Antibody edits around a helical arginine

One arginine stands out on this target. It sits in a helix with acidic residues close by, and an antibody that settles here has to satisfy a positive charge and several negative ones at the same time. The target is an HTH cro/C1-type domain-containing protein, and domains of this type commonly bind DNA. The binder is an antibody Fv, a heavy and a light variable domain. Every structure and every ranking below is computed; none of it has been tested at the bench.

Target sequence: MAIRISLDEVMERSGVSVSGLAERIGITAANLSILKNNRARAVRFSTLSAICRELGCQPGDLLRFVPDAEGPQVGGAEDGD

Starting antibody: VH: EVQLVESGGGLVKPGGSLRLSCAASGFTLSEHHMSWVRQTPEKRLEWVATIIAYGLTRYFPDSVQGRFTISRDNAKNSLYLQMNSLRAEDTAVYYCARYYYRGNESYFDSWGQGTTVTVSS VL: DIVMTQTPLSLSVTPGQPASISCKSSQSLVSSKGYNYLNWYLQKPGQSPQLLIYLASKRASGVPDRFSGSGSGTDFTLKISRVEAEDVGVYYCLQTLRMTTTFGGGTKVEIK

Folding the sequences together gives this model.
Amino acid sequence: MAIRISLDEVMERSGVSVSGLAERIGITAANLSILKNNRARAVRFSTLSAICRELGCQPGDLLRFVPDAEGPQVGGAEDGD
Amino acid sequence: EVQLVESGGGLVKPGGSLRLSCAASGFTLSEHHMSWVRQTPEKRLEWVATIIAYGLTRYFPDSVQGRFTISRDNAKNSLYLQMNSLRAEDTAVYYCARYYYRGNESYFDSWGQGTTVTVSS
Amino acid sequence: DIVMTQTPLSLSVTPGQPASISCKSSQSLVSSKGYNYLNWYLQKPGQSPQLLIYLASKRASGVPDRFSGSGSGTDFTLKISRVEAEDVGVYYCLQTLRMTTTFGGGTKVEIK
């Protein structure tokens, strides 16, 4: 079962770029791109908090539980190890 | 009950400045996107400013960019619109509005009664 | 900016008859998730605007079911199945796809 990150639409509607948002919240553009493309396996609460403050949203606007049917899991990039 | 009460409208000459206030009650203003929307004498509605919930990011249309500033005072539960370099085309009734913005839902769900700004020689 | 064009500019309707208002946008209002970010508002005489429809087709709380919204992309329609005297006022569409939200020019509805 997968947790999906809905950052694409929130950024689209807010008119912010990956590089612009990454700079404002203090992470690399590469790390934000991994989140945006649903490839992250984890996200820090501090990162979620910074995104919510910059975009005026709630964590529930960014995160969805989407039960996987019977296919490969999508968007699970490693944090490490 | 949600209430929004605007004040500070009046007559001002072109090039002048005016500050509008909006007192909110029945909700915590800083937890919502808050906007100013104006209605011209021709009955056109124009959005003129938004400040996002929880943060300081602000949005403006090109027509007022650089001339208008939006702010809030959380202790007073109040929203402000600072209007500088006013033009005749800024003549309108100015509404304070709560911008409901959660998930995929976005709409103005509460409006004040408006305050009139007239920019005339 | 996304330009919103409403037609007609005004509409005179016999009570109990249907009315239809068109709103067209200069750009698609469909987000990457497939939602159409189009609102309809009514401003009755002497009142502030009130929400009728959001997400192109969803009625706001308390809005009678004689109001319906439809359309997708760039073309949207508000229909009133049977116009009543209380429906008089100016109708506005609003795109909220972008934070830089824009209204249509308005459609005045009158009873003849």
């Amino acid at each position: 079962m997968a947790i999906r990150i809905s950052l694409d639409e929130v950024m689209e509607r807010s008119g912010v770029s990956v590089s612009g948002l990454a700079e404002r919240i203090g992470i690399t553009a590469a790390n934000l791109s991994i989140l945006k493309n649903n490839r992250a396996r984890a996200v820090r609460f501090s990162t979620l908090s910074a995104i919510c403050r910059e975009l005026g949203c709630q964590p529930g606007d960014l995160l969805r539980f989407v039960p996987d049917a019977e296919g490969p899991q999508v968007g699970g990039a490693e944090d490490g190890d | 009950e949600v209430q929004l009460v605007e004040s500070g409208g009046g007559l001002v000459k072109p090039g002048g400045s005016l500050r509008l206030s909006c007192a909110a009650s029945g909700f915590t203003l800083s937890e919502h996107h808050m906007s100013w929307v104006r209605q011209t004498p021709e009955k056109r509605l124009e959005w003129v400013a938004t400040i996002i919930a929880y943060g300081l990011t602000r949005y403006f249309p090109d027509s007022v960019q650089g001339r208008f500033t939006i702010s809030r005072d959380n202790a007073k539960n109040s929203l402000y619109l600072q209007m500088n370099s006013l033009r005749a085309e800024d003549t309108a009734v100015y509404y304070c509005a709560r911008y409901y913005y959660r998930g995929n839902e976005s709409y103005f769900d509460s409006w004040g009664q408006g305050t009139t700004v007239t920019v005339s020689s | 900016d996304i330009v919103m064009t409403q037609t007609p500019l005004s509409l005179s309707v016999t009570p109990g008859q249907p009315a239809s208002i068109s709103c067209k946008s200069s750009q698609s209002l469909v987000s990457s998730k497939g939602y159409n970010y189009l609102n309809w508002y009514l401003q009755k005489p002497g009142q502030s605007p009130q929400l009728l429809i959001y997400l192109a087709s969803k009625r706001a709380s308390g809005v009678p079911d004689r109001f319906s919204g439809s359309g997708s992309g760039t073309d949207f329609t508000l229909k009133i199945s049977r116009v009543e005297a209380e429906d008089v006022g100016v109708y506005y569409c609003l795109q909220t796809l972008r934070m830089t939200t824009t209204f249509g020019g308005g459609t005045k509805v009158e009873i003849k």

Residues are numbered sequentially along each chain. The prefix H: marks the antibody's heavy chain and L: its light chain; target residues are always called target residues. The arginine is target Arg13. In the starting model, H:Tyr101 packs against it, H:Ser106 hydrogen-bonds to it, and the backbones of L:Thr96, L:Leu97 and L:Met99 bond to it as well. The light chain's first loop, CDR-L1, lies over target Glu9 and Glu12, while the heavy chain's CDR-H2 covers the stretch from target Glu54 to Gly56. The starting antibody is the first baseline.

What happens when two CDR-H3 residues and one CDR-L3 residue change together: H:Tyr101→Trp, H:Gly103→His and L:Arg98→Phe? This trial ranks level with the baseline, which stays. H:Tyr101 packs on target Arg13, and the tryptophan reaches target Val10 too. H:Gly103 has almost no contact, whereas the histidine packs on target Asp61 and Arg64. L:Arg98 gives up a salt bridge with target Glu12, and the phenylalanine packs on Glu12 and Arg13 instead. Elsewhere, H:Thr57 loses its bond to the backbone of target Glu54. Perhaps the added packing and the lost polar contacts offset each other.

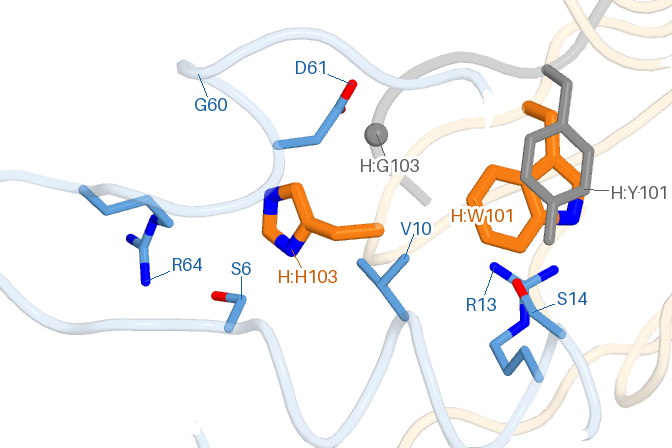
Close-up of H:Tyr101→Trp and H:Gly103→His, with the old side chains gray, the new ones orange and target residues including Val10, Arg13, Asp61 and Arg64 blue. Here and below, any dashes link polar atoms that lie close in one sampled model; the description keeps to bonds found in a majority of the models.

Can CDR-L1 take a negative charge and lose a tyrosine, with L:Ser31→Glu, L:Tyr37→Ile and, in CDR-H3, H:Ser106→Thr? Predicted affinity falls by a large margin, and the baseline stays. L:Ser31 hydrogen-bonds to target Glu9, but the new glutamate places a second negative charge beside it. L:Tyr37 also bonds to Glu9 and packs on Arg13; isoleucine keeps only a trace of contact with Arg13. H:Thr106 still bonds to Arg13. Repulsion between the two acids is a likely contributor, though the edits were not separated.

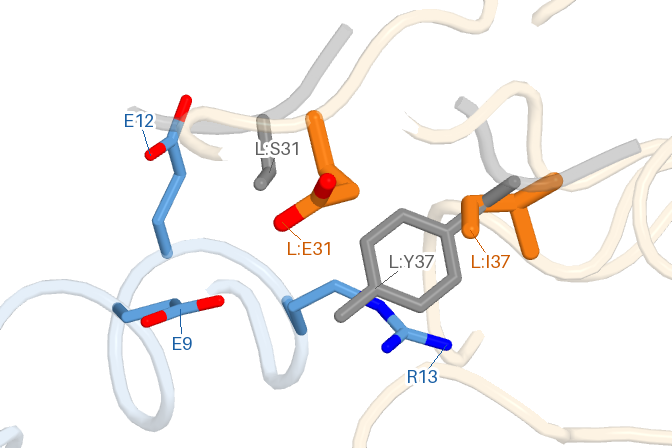
Close-up of L:Ser31→Glu and L:Tyr37→Ile beside target Glu9, Glu12 and Arg13.

How does H:Tyr101→Trp fare when paired with a positive charge in CDR-L1, L:Tyr35→Arg? The pair is predicted to be harmless: it ranks about even, and the baseline stays. The tryptophan again packs on target Val10 and Arg13. L:Tyr35 hardly meets the target, while the arginine forms a salt bridge with Glu9 but also lies near the positive target Arg64. Backbone bonds from L:Lys33 to Glu9 and from L:Leu97 to Arg13 disappear. The new salt bridge may simply be paying for those losses.

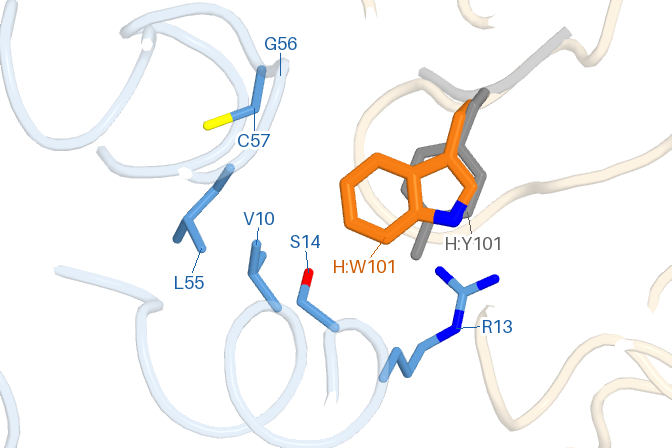
Close-up of H:Tyr101→Trp near target Val10, Arg13 and Gly56.

What if that same L:Tyr35→Arg is joined by L:Arg98→Phe and, in CDR-H3, H:Asn104→Phe? This trial outperforms the baseline in silico and becomes the new baseline. H:Asn104 has no steady contact with the target, but the phenylalanine packs on target Glu9. L:Arg35 forms its salt bridge with Glu9, and L:Phe98 trades a salt bridge with Glu12 for packing on Glu12 and Arg13. The two light-chain edits each ranked level in other company, so H:Phe104 may matter, but no trial isolates it. One plausible reading is that a large nonpolar side chain fills space the asparagine left unused.

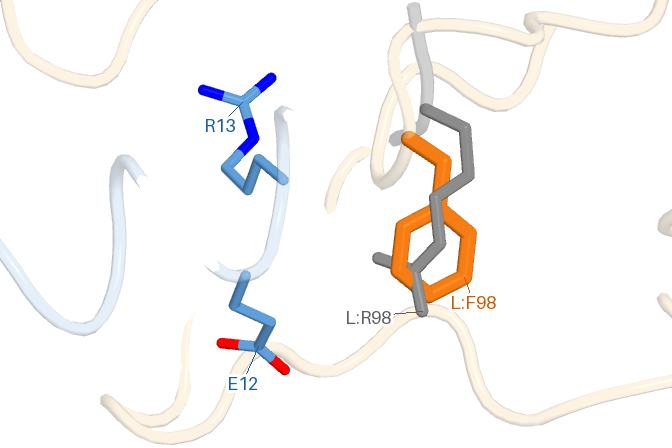
Close-up of L:Arg98→Phe against target Glu12 and Arg13.

Does the new baseline need the hydroxyl at 101 and the ring at 104, or will H:Tyr101→Phe and H:Phe104→Pro do? The answer is a tie, and the baseline stays. H:Phe101 still packs on target Arg13 but lacks the hydroxyl, and the hydrogen bond its predecessor made there is gone. H:Pro104 drops the packing on Glu9 and only grazes Arg13. L:Tyr37 now packs on Glu9, which may make up part of the loss; otherwise the contacts do not explain why the ranking holds.

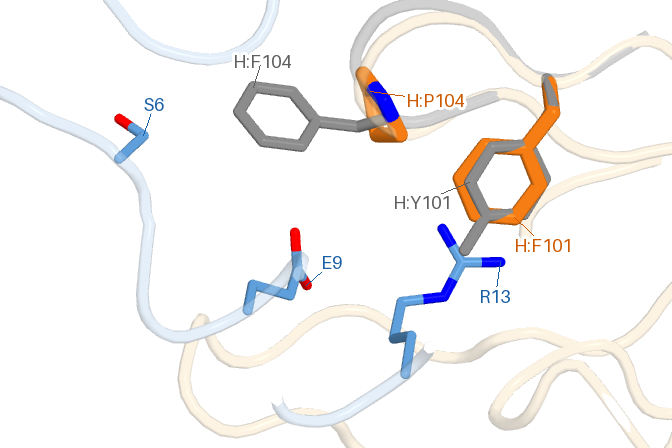
Close-up of H:Tyr101→Phe and H:Phe104→Pro around target Ser6, Glu9 and Arg13.

Could target Arg13 be gripped harder, with an aromatic ring from H:Ser106→Trp and a negative charge from L:Thr96→Asp in CDR-L3? The pair underperforms in silico, so the baseline stays. H:Trp106 packs on Arg13 but no longer hydrogen-bonds to it. L:Asp96 keeps the backbone bond of the threonine and adds a salt bridge. Meanwhile H:Tyr101 and L:Leu97 both lose their bonds to Arg13. The bulky tryptophan may be crowding its neighbors, so that one new attraction does not cover the cost.

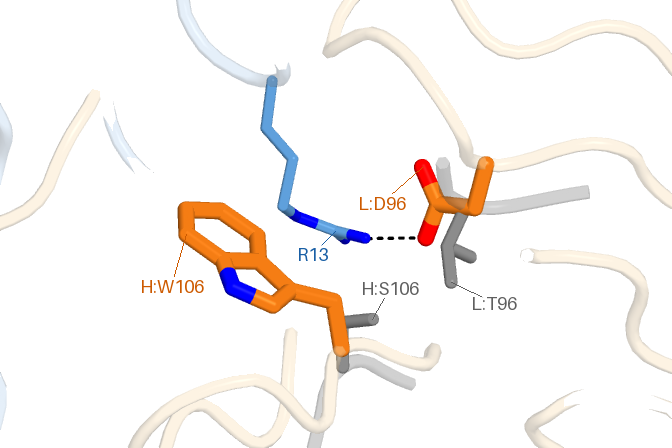
Close-up of H:Ser106→Trp and L:Thr96→Asp at target Arg13.

What follows from H:Tyr54→Asp in CDR-H2 together with L:Thr96→Gly? The trial ranks far worse, and the baseline stays. In that baseline, H:Tyr54 packs on target Gly56 and hydrogen-bonds to Gln58, while L:Thr96 bonds to Arg13 through its backbone. For the variant, the model cannot place the partners with confidence, so its contacts cannot be read. Aspartate has no aromatic ring to lay on Gly56, which may be part of the trouble, but the glycine edit came along with it.

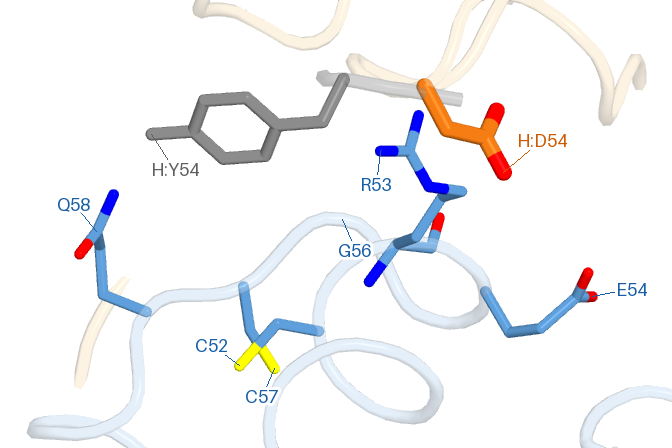
Close-up of H:Tyr54→Asp, the variant laid onto the earlier design's pose, near target Arg53, Gly56 and Gln58.

Is there slack around Arg13 for H:Tyr101→Trp, H:Ser106→Gly and L:Tyr37→His at once? The combination is predicted to impair binding, and the baseline stays. H:Trp101 packs on target Arg13 but lacks the tyrosine's hydrogen bond. H:Gly106 has no side chain to replace the serine's bond, and it scarcely meets Arg13. L:His37 bonds to Arg13 rather than to Glu9, and L:Arg35 loses its salt bridge with Glu9. The likely cost is this loss of polar contacts, shared among the three edits.

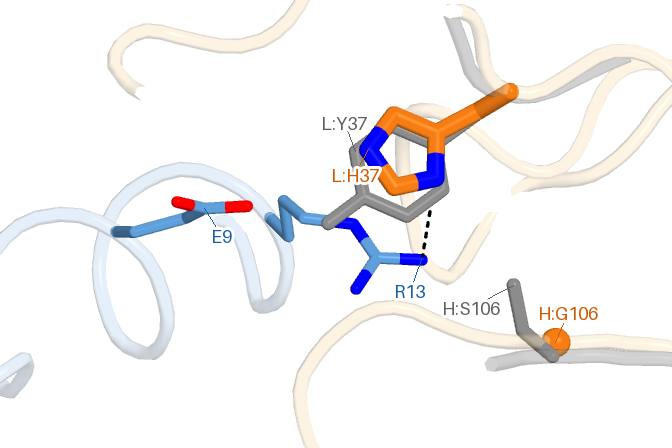
Close-up of H:Ser106→Gly and L:Tyr37→His beside target Glu9 and Arg13.

What does trimming a lysine in CDR-L1 do, with L:Lys33→Gly alongside H:Gly103→His? Predicted affinity rises, and this trial is the new baseline. L:Lys33 has a salt bridge with target Asp8 and packs on Glu9, yet it also sits close to the positive target Arg4. The glycine barely makes contact. H:His103 keeps the backbone bond to Asp61 that the glycine made, and H:Phe104 now also packs on Val10. Relief from the lysine's clash of charge with Arg4 is one possible reason, but the contacts alone do not settle it.

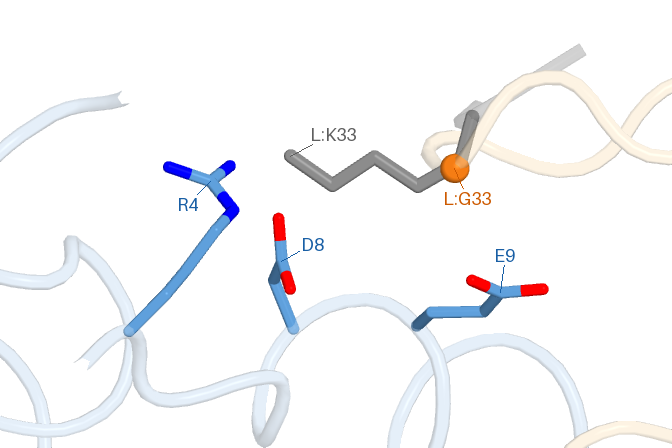
Close-up of L:Lys33→Gly near target Arg4, Asp8 and Glu9.

How much positive charge will the heavy chain bear, given H:Tyr54→Lys, H:Arg102→Lys and H:Phe104→Arg? This trial is predicted to be harmful, and strongly so; the baseline stays. Beforehand, H:Tyr54 packs on target Gly56 and bonds to Gln58, H:Arg102 has a salt bridge with Asp61, and H:Phe104 packs on Ser6, Glu9 and Val10. The variant has no reliable pose to inspect. Swapping two aromatic side chains for charged ones probably sacrifices packing, though the share of each edit is unknown.

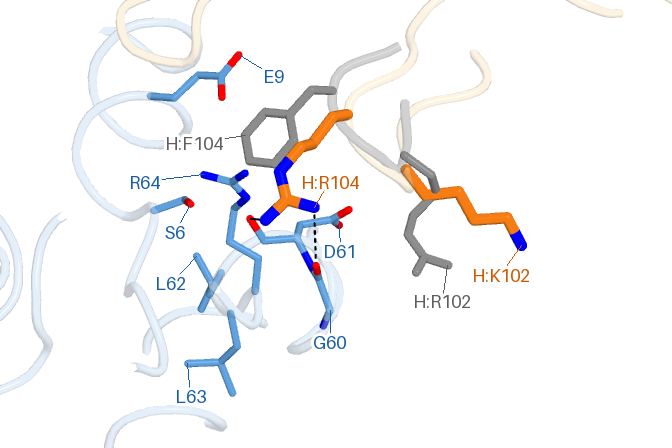
Close-up of H:Arg102→Lys and H:Phe104→Arg around target Ser6, Glu9 and Asp61.

Will gentler versions of two of those changes, H:Tyr54→Phe and H:Phe104→Val, be accepted? Again the ranking drops a long way, and the baseline stays. H:Phe54 keeps the ring but not the hydroxyl; the contacts with target Gly56 and Gln58 go, leaving a backbone bond to Arg53. H:Val104 packs on Glu9 alone, no longer on Ser6 or Val10. The smaller valine and the missing hydroxyl both plausibly contribute, and the trial cannot divide the blame.

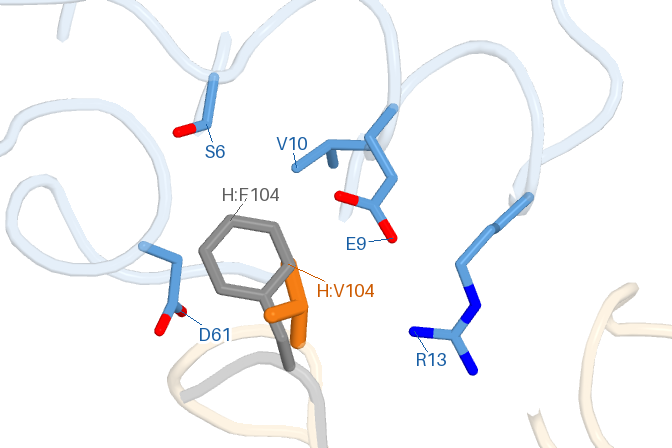
Close-up of H:Phe104→Val near target Ser6, Glu9 and Val10.

Can CDR-H2 pair with target Glu54 through H:Thr57→Arg, with H:Gly55→Ser beside it? The result is neither gain nor loss, and the baseline stays. H:Thr57 bonds to the backbone of Glu54; the arginine forms a salt bridge with Glu54 but comes close to the positive target Arg24. H:Ser55 adds next to nothing. H:Ile52 loses its packing on Leu55 and Gly56. An attraction to Glu54 offset by repulsion from Arg24 would fit the even result.

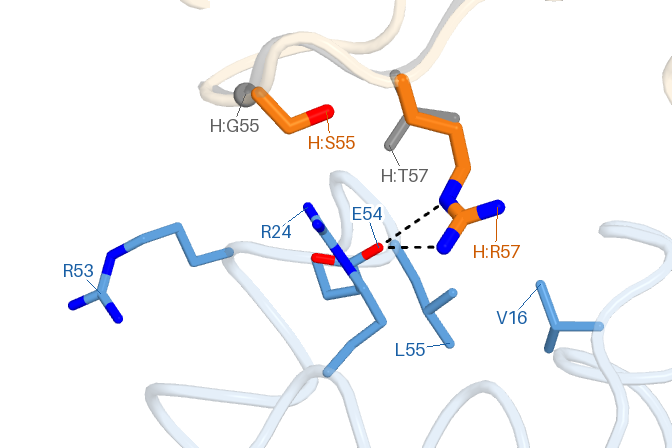
Close-up of H:Gly55→Ser and H:Thr57→Arg near target Arg24, Arg53 and Glu54.

Are two light-chain hydroxyls dispensable, as L:Ser32→Ala and L:Tyr37→Phe would test, with H:His33→Tyr added in CDR-H1? Taken together they are predicted to impair binding severely, and the baseline stays. There, L:Ser32 bonds to target Glu12 through both side chain and backbone, L:Tyr37 bonds to Glu9 and packs on Arg13, and H:His33 packs on Gly56. No trustworthy pose emerges for the variant. Alanine and phenylalanine cannot make those side-chain bonds, a probable factor, but the larger residue at H:33 may matter too.

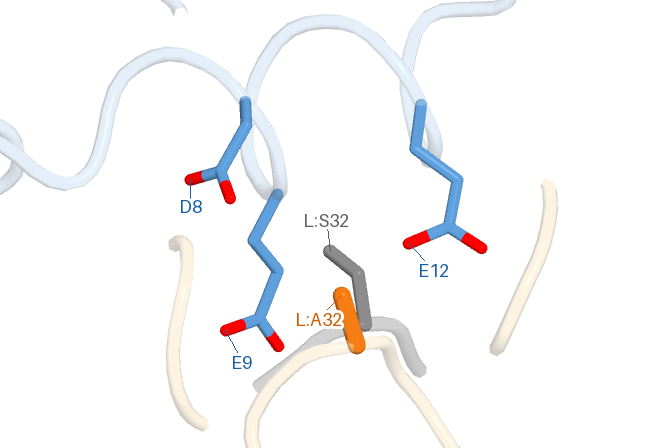
Close-up of L:Ser32→Ala, the variant laid onto the earlier design's pose, near target Asp8, Glu9 and Glu12.

What if CDR-H3 turns more polar, with H:Tyr101→Arg and H:Phe104→Tyr? The pair ranks far below the baseline, which stays. H:Arg101 still packs on target Arg13, but now sets one positive charge against another. H:Tyr104 touches Glu9 and lets go of Ser6 and Val10. H:Ile52 and H:Thr57 also lose contacts, with Gly56 and the backbone of Glu54. Charge repulsion at Arg13 is the simplest inference, though not an isolated one.

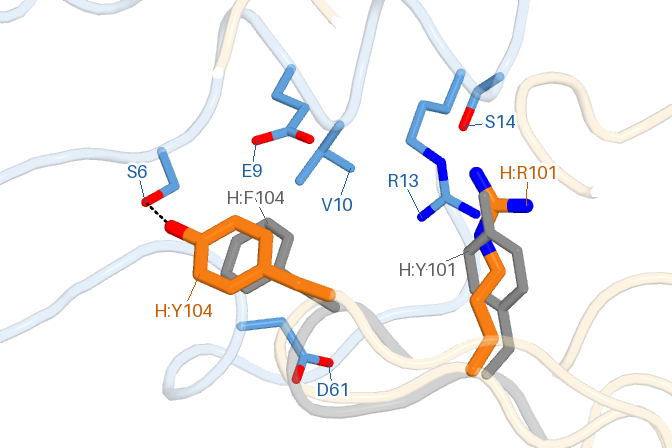
Close-up of H:Tyr101→Arg and H:Phe104→Tyr around target Glu9, Val10 and Arg13.

And if CDR-H3 stays nonpolar but is reshaped, with H:Tyr101→Trp and H:Phe104→Leu, while L:Arg35→Asn removes a charge from CDR-L1? This trial is predicted to improve binding and becomes the baseline. H:Trp101 packs on target Val10 as well as Arg13, while H:Leu104 keeps Ser6 and Glu9 but leaves Val10. L:Asn35 replaces the arginine's salt bridge to Glu9 with a hydrogen bond. L:Ser32 gains a bond to Asp8, and H:Thr57 loses the one to the backbone of Glu54. The tryptophan may be taking over the leucine's missing contact with Val10; which edit drives the gain remains open.

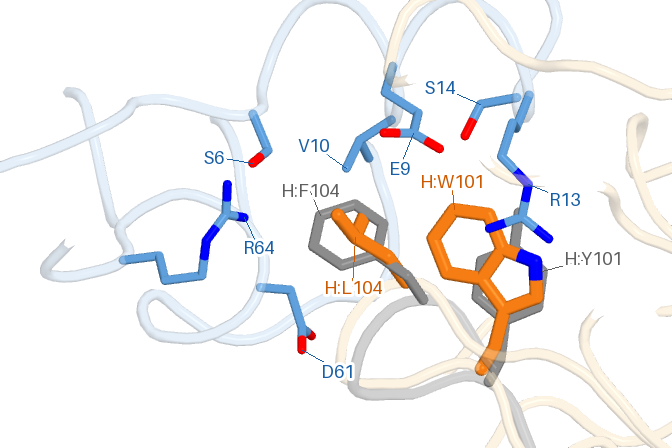
Close-up of H:Tyr101→Trp and H:Phe104→Leu around target Ser6, Glu9, Val10 and Arg13.

That last baseline is the best design overall, and it ranks far better than the starting antibody in the predictions. It carries H:Tyr101→Trp, H:Gly103→His, H:Asn104→Leu, L:Lys33→Gly, L:Tyr35→Asn and L:Arg98→Phe.

Final antibody: VH: EVQLVESGGGLVKPGGSLRLSCAASGFTLSEHHMSWVRQTPEKRLEWVATIIAYGLTRYFPDSVQGRFTISRDNAKNSLYLQMNSLRAEDTAVYYCARYYWRHLESYFDSWGQGTTVTVSS VL: DIVMTQTPLSLSVTPGQPASISCKSSQSLVSSGGNNYLNWYLQKPGQSPQLLIYLASKRASGVPDRFSGSGSGTDFTLKISRVEAEDVGVYYCLQTLFMTTTFGGGTKVEIK

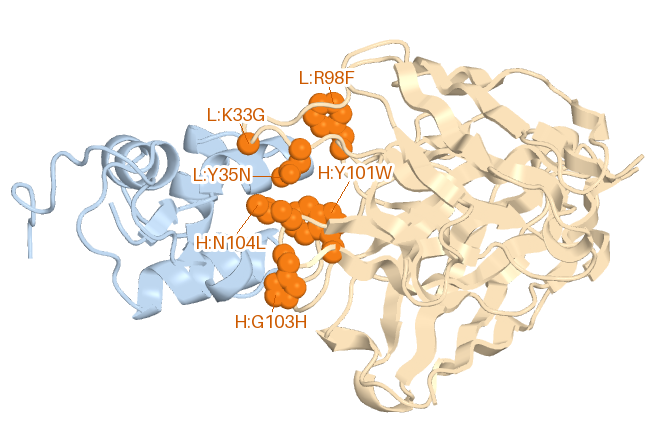
The whole final complex, with the target pale blue, the binder pale orange and the side chains that differ from the start shown as orange spheres.

What, then, does this target want from a binder? Around target Arg13, the predictions favor an uncharged aromatic at H:101: tyrosine, phenylalanine and tryptophan all appear in designs that hold level or better, while arginine appears only in a steep drop. They also favor keeping serine at H:106, since threonine, tryptophan and glycine all came in losing combinations, even though threonine kept the bond to Arg13.

At H:104, phenylalanine and leucine belong to the improved designs, and proline held level. Arginine, valine and tyrosine all came with large losses, always in company. A nonpolar side chain that packs on target Ser6 and Glu9 looks like the safest choice, but being nonpolar is not enough by itself.

H:Tyr54 is worth protecting. Aspartate, lysine and phenylalanine there all went with large drops, which suggests that both its ring, on target Gly56, and its hydroxyl, near Gln58, are useful. H:Arg102, paired with target Asp61, is also a sensible residue to keep, though its one replacement was tested alongside two others.

On the light chain, the acidic patch of target Asp8, Glu9 and Glu12 calls for small polar groups that can hydrogen-bond: serine at L:31 and L:32, tyrosine at L:37. Isoleucine, histidine and phenylalanine at L:37 all came with losses. L:35 accepts arginine or asparagine, each facing Glu9. Glycine at L:33 and phenylalanine at L:98 sit well in the best design, though neither has been credited alone.

Above all, the predictions advise against placing like charges together, such as an acid beside target Glu9 or a base against Arg13. They also caution that a new salt bridge is no guarantee: those gained at L:96 and H:57 brought no predicted improvement.